The target is the phage gp6-like head-tail connector protein from Sphingomonas.

Target sequence: MGAISPVAELVTLADVKTHLRLGSSDREDAYLGILIAAAVRAIDGATGCDFATDVSPTALRGRAVAAQAVLLLVGQWYANREAAGQNLTELPLAITFLIAPLRKFVV

Starting antibody Fv, numbered sequentially along each chain: VH: QVQLVQSGAEVKKPGASVKVSCKGSGYSLAKSYLHWVRQAPGQRLEWIGEINADDDKTKYNQKFKGRVTLTVDISASTAYMELSSLRSEDTAVYYCARGRYYRLFGIWGQGTLVTVSS VL: DVVMTQSPLSLPVTPGEPASISCRSSQSLEPSRGNNALNWYLQKPGQSPQLLIYGASNRFSGVPDRFSGSGSGTDFTLKISRVEAEDVGVYYCMQFFDDPLTFGQGTKVEIK

Nothing here is measured: structures and outcomes alike are computational predictions.

Once VH Y101->K is introduced, the predicted interaction with the target weakens sharply. In the starting design, this CDR-H3 tyrosine lies against G33, I36, A37 and V40 on a target helix. With lysine, the Fv cannot be placed reliably, perhaps because a flexible, charged side chain is a poor cover for that nonpolar patch. The starting design remains the incumbent.

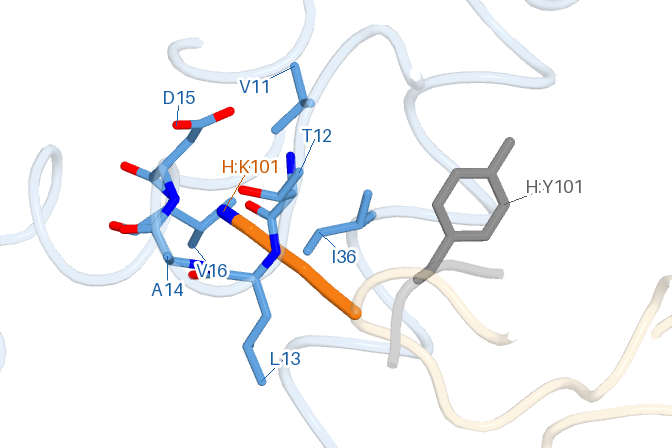
VH Y101->K laid onto the earlier pose near target V11, T12, L13 and I36, with the old side chain gray, the new one orange and target residues blue. The close-ups each come from a single predicted structure, whose polar contacts are dashed; a bond that most other predictions lack is treated as absent in the text.

The variant VH Y102->R + VL F96->V is classed as affinity-reducing in the prediction. In CDR-H3, arginine keeps the tyrosine's contacts with target L13 and D29 and forms salt bridges to D26 and D29. However, the pose shifts, VH Y33 leaves target L13, and the CDR-L3 valine reaches only target A30, where phenylalanine also covered I34. Lost hydrophobic packing may outweigh the new charge pairs, and neither mutation is kept.

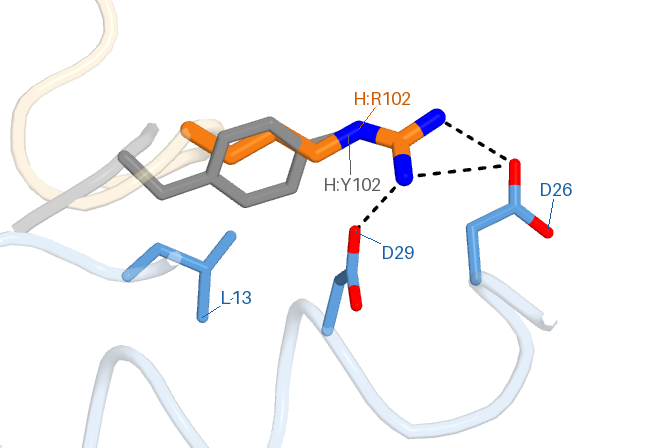
VH Y102->R with target L13, D26 and D29.

VH S28->T + VL R33->N seems to leave predicted affinity intact. In CDR-H1, threonine gives up the serine's faint contact with target P6, V7 and A8, while neighboring VH Y27 settles against V7. In CDR-L1, asparagine meets target R81, whereas the arginine had no consistent partner. These changes bring no clear benefit, so the incumbent stays.

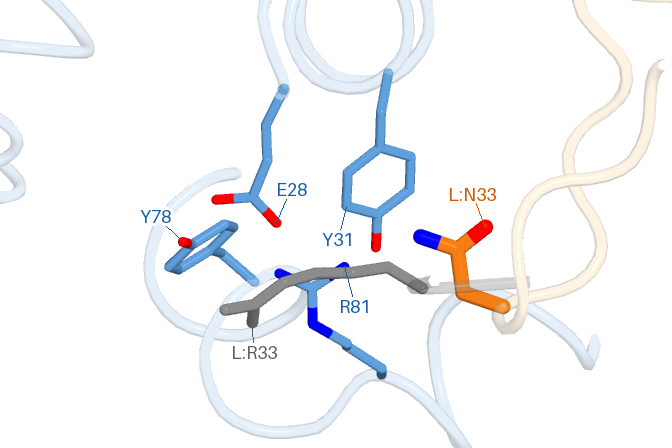
VL R33->N with target E28, Y31, Y78 and R81.

If VL R33->D + VL F96->V is made, binding is expected to be poorer. The aspartate gains a hydrogen bond to target Y31 and rests against Y31 and R81, but the valine loses target I34 and only grazes A30. Both variants carrying this valine fare worse, which suggests that it is too short for the site, although it is not tested alone. The pair is dropped.

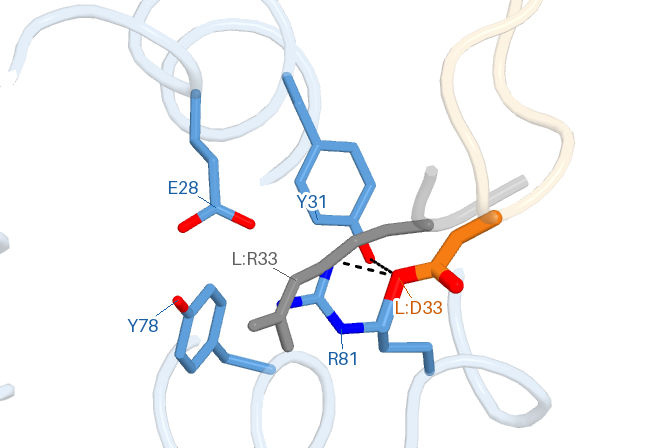
VL R33->D with target E28, Y31, Y78 and R81.

For the VL R33->G variant, computed binding is on par with that of the incumbent. The arginine has no lasting hold on the target, and glycine just brushes target R81 and G85. The arginine side chain therefore looks dispensable, but removing it achieves nothing in this background, and the mutation is not kept.

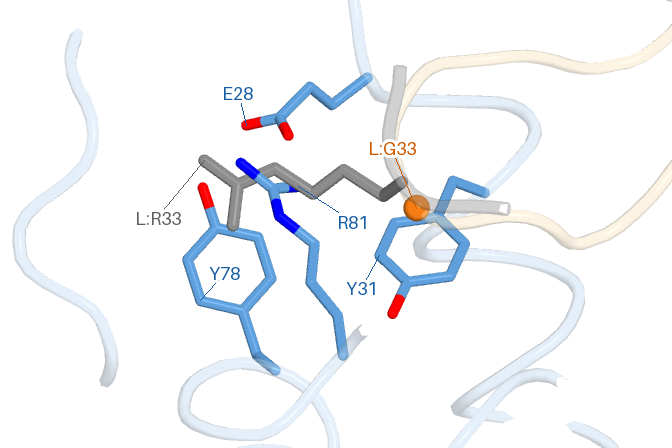
VL R33->G with target E28, Y31, Y78 and R81.

Predicted binding under VH K59->T + VH Y101->V is severely impaired. The pair removes both the CDR-H2 lysine that forms a salt bridge with target D26 and the ring that covers the target helix. No dependable pose emerges, so there are no new contacts to interpret and the blame cannot be divided. The starting design is still the incumbent.

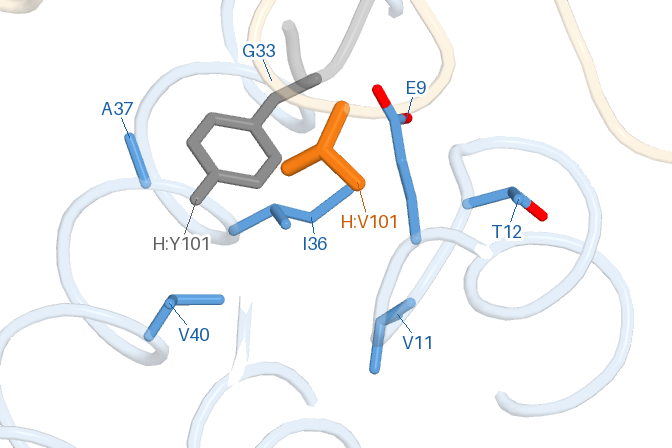
VH Y101->V with target E9, G33, I36, A37 and V40.

Once VL P31->L + VL R33->N is introduced, the modelled interaction strengthens. Neither original CDR-L1 residue engages the target consistently. Now, in a shifted pose, leucine sits against target A30 and Y31, asparagine against target Y31 and R81, and VH Y27 against target V7. The same asparagine appeared in an earlier neutral variant, so the leucine's nonpolar packing, or the release of proline's backbone constraint, is a plausible cause, though the mutations may cooperate. This variant becomes the incumbent.

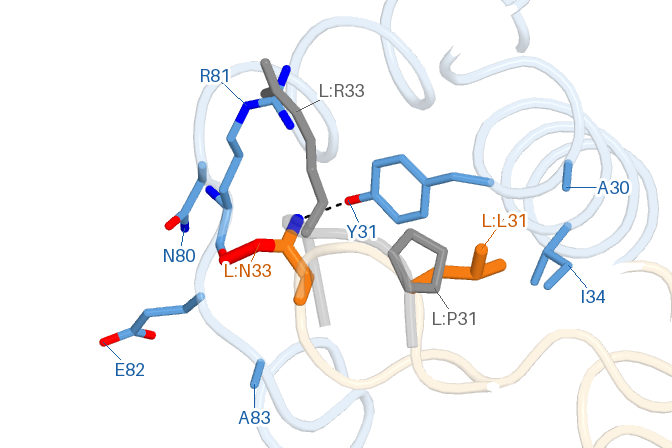
VL P31->L + VL R33->N with target A30, Y31, I34 and R81.

On that background, VL N33->G + VL F96->M is predicted to be affinity-enhancing. Glycine exchanges the asparagine's packing for backbone-to-backbone hydrogen bonds with target R81 and Q86, while methionine covers target A30 and I34 as phenylalanine did. VL N35 gains a hydrogen bond to target Q86, as does VL Y54 to the backbone of target A38. Meanwhile VH Y27, VL L31 and VL N35 let go of target V7, A30 and I34, respectively.

Glycine may let the loops approach more closely, but it was neutral in the starting design, so any benefit would seem to depend on VL L31 or M96. Both mutations are carried forward.

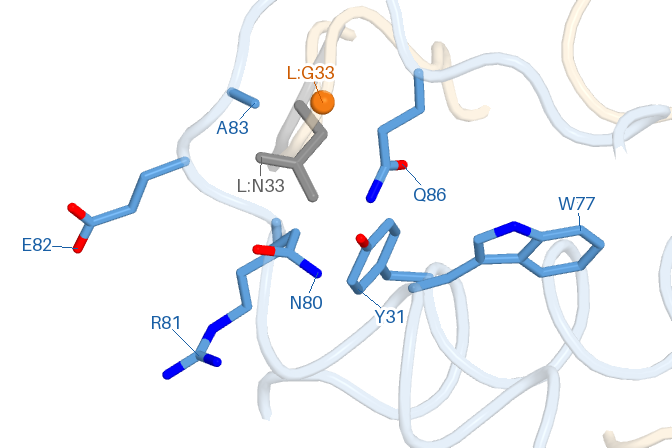
VL N33->G with target Y31, N80, R81, E82 and Q86.

VL S32->K appears to leave computed affinity unchanged. Lysine retains this CDR-L1 serine's contacts with target Y31 and R81 and adds a salt bridge to target E82. The cost of desolvating and ordering a lysine may cancel the attraction. The incumbent keeps its serine.

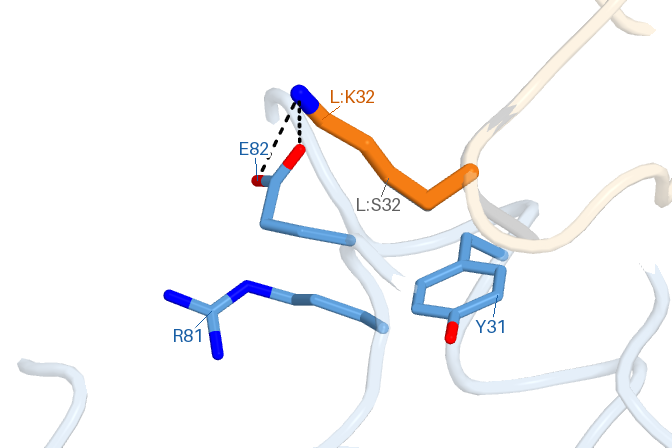
VL S32->K with target Y31, R81 and E82.

If VL N36->E is made, binding is predicted to be comparable. Asparagine and glutamate alike only skim target I34 from this CDR-L1 position, so the added charge probably has little to act on. The incumbent is unchanged.

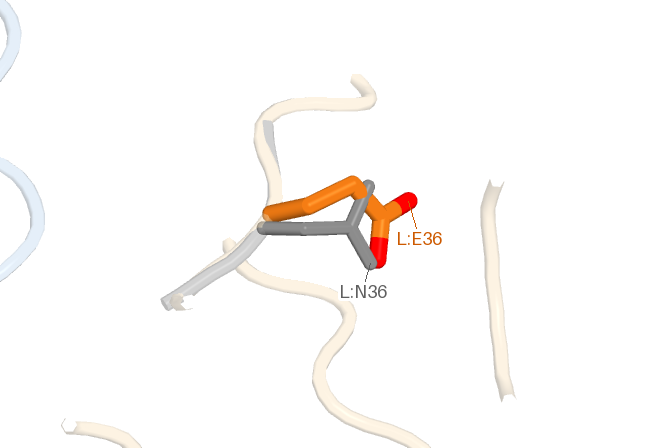
VL N36->E, with no target residue close enough to be drawn.

For the VH Y101->I + VL Y54->W variant, modelled binding is weaker than the incumbent's. Isoleucine still covers target G33, I36 and A37, but lacks the packing and hydrogen bond that the incumbent's tyrosine makes with target E9. VH R100 loses its hold on E9 too. In the VL framework, tryptophan extends the contact from target I34 and A37 to A38 and R41, but forfeits the hydrogen bond to the A38 backbone. CDR-L1 picks up some contacts, apparently too little to compensate. Either mutation could be responsible, and neither is kept.

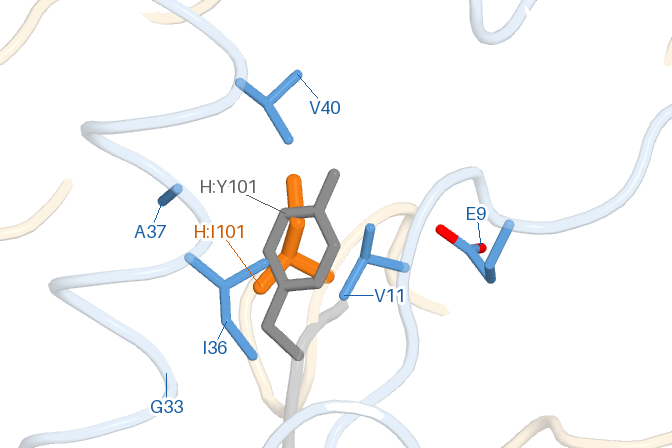
VH Y101->I with target E9, G33, I36 and A37.

Predicted binding under VH S28->T alone is preserved. A glancing contact with target P6 and V7 gives way to an equally light one with A8, and VH Y27 again meets target V7. This fits a peripheral role for VH position 28, and the incumbent stands.

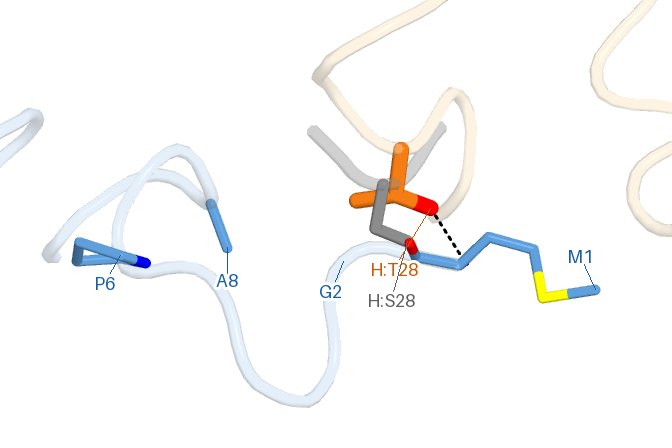
VH S28->T with target M1, G2, P6 and A8.

Once VH R100->L is introduced, the computed interaction strengthens. This CDR-H3 leucine still leans on target E9, although the arginine's salt bridge is gone, as is the hydrogen bond from VH Y101 to E9. In exchange, VH Y27 lies along target P6, V7 and A8. Since VH R98 still pairs with E9, the extra arginine may be expendable, and replacing it may let the target loop seat better against CDR-H1. The mutation joins the incumbent.

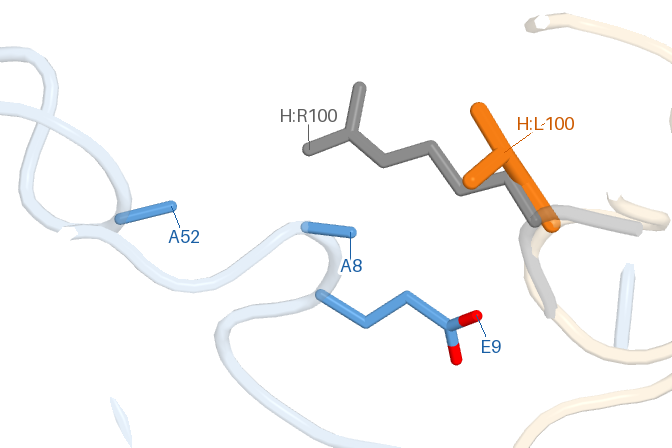
VH R100->L with target A8, E9 and A52.

The prediction classes VH G26->L + VH Y101->L as strongly affinity-reducing. In CDR-H1, the glycine's marginal contact with target P6 disappears. VH L101 keeps target G33, I36 and A37 but not E9. Elsewhere, VH Y27 loses target A8, VH Y33 loses target L13, and the salt bridge from VH K31 to target D15 breaks. Covering the helix seems insufficient to keep VH seated, though losing the glycine could also distort CDR-H1. Both mutations are discarded.

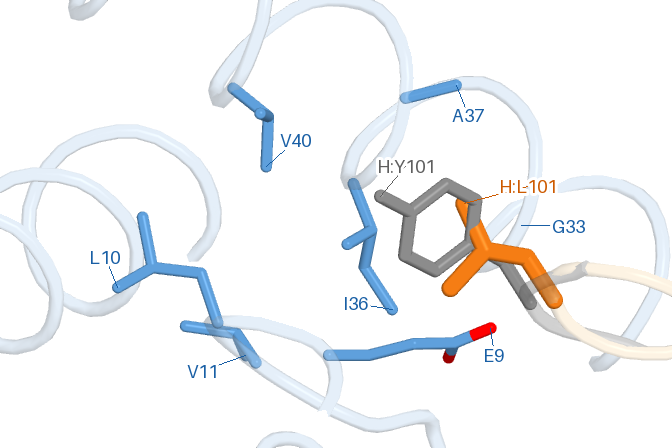
VH Y101->L with target E9, G33, I36 and A37.

VH Y101->E + VL Y54->A seems to diminish predicted affinity greatly. Glutamate retains target I36 and A37 but loses G33, and despite a backbone hydrogen bond to target E9, it puts a negative charge beside that acidic residue. Alanine gives up the VL tyrosine's packing with target I34 and A37 and its hydrogen bond to A38. The salt bridge from VH K31 to target D15 is also among the losses. Repulsion and reduced packing probably both contribute, and the incumbent stays.

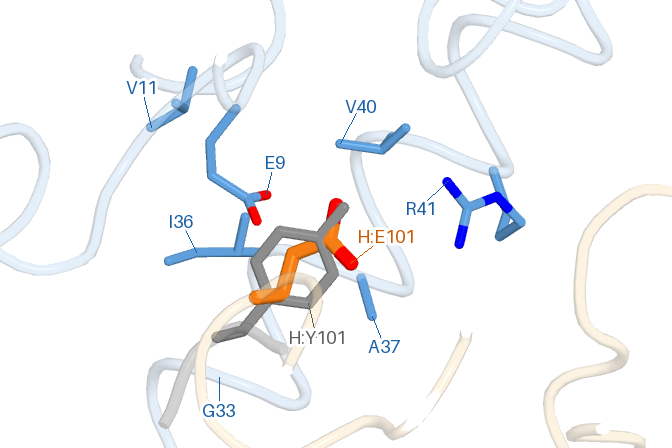
VH Y101->E with target E9, I36, A37 and R41.

The best design overall carries VH R100->L + VL P31->L + VL R33->G + VL F96->M, and is predicted to bind far better than the start, with a confidently modelled interface.

Final sequence: VH: QVQLVQSGAEVKKPGASVKVSCKGSGYSLAKSYLHWVRQAPGQRLEWIGEINADDDKTKYNQKFKGRVTLTVDISASTAYMELSSLRSEDTAVYYCARGLYYRLFGIWGQGTLVTVSS VL: DVVMTQSPLSLPVTPGEPASISCRSSQSLELSGGNNALNWYLQKPGQSPQLLIYGASNRFSGVPDRFSGSGSGTDFTLKISRVEAEDVGVYYCMQMFDDPLTFGQGTKVEIK

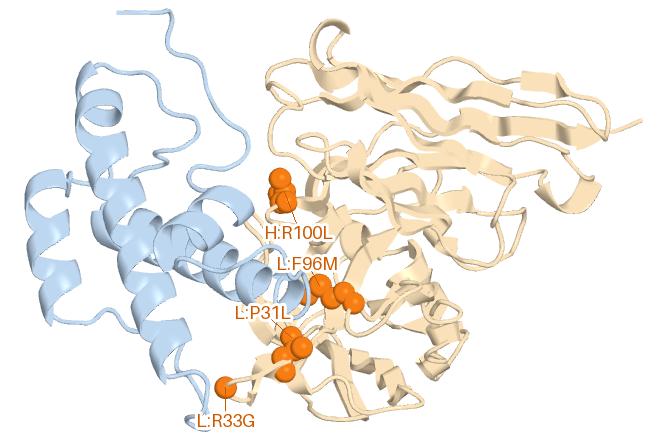
The whole final complex, with the target pale blue, the binder pale orange and the side chains that differ from the start as orange spheres.

The predictions favor a binder that covers the target helix from A30 to A38 with sizeable, mostly nonpolar side chains. Tyrosine at VH 101 is the clearest preference, spanning that helix and target E9. Every variant replacing it fares worse, although only lysine is tested alone. Methionine or phenylalanine at VL 96 reaches both target A30 and I34, and the best design retains tyrosines at VH 102 and VL 54.

Around that core, the predictions favor leucine over arginine at VH 100, with VH Y27 along target P6 to A8 and VH Y33 on target L13. In CDR-L1 they favor VL L31 against target Y31, together with VL G33, whose backbone pairs with target R81 and Q86. Basic side chains meet the target's acids: VH K31 at D15, VH K57 and K59 at D26, and VH R98 at E9.

The variants argue against charged or aliphatic replacements at VH 101 and, on the evidence of paired mutations, against valine at VL 96, arginine at VH 102, and alanine or tryptophan at VL 54. Little is predicted to come from the peripheral mutations at VH 28 and VL 36, or from an extra salt bridge at VL 32.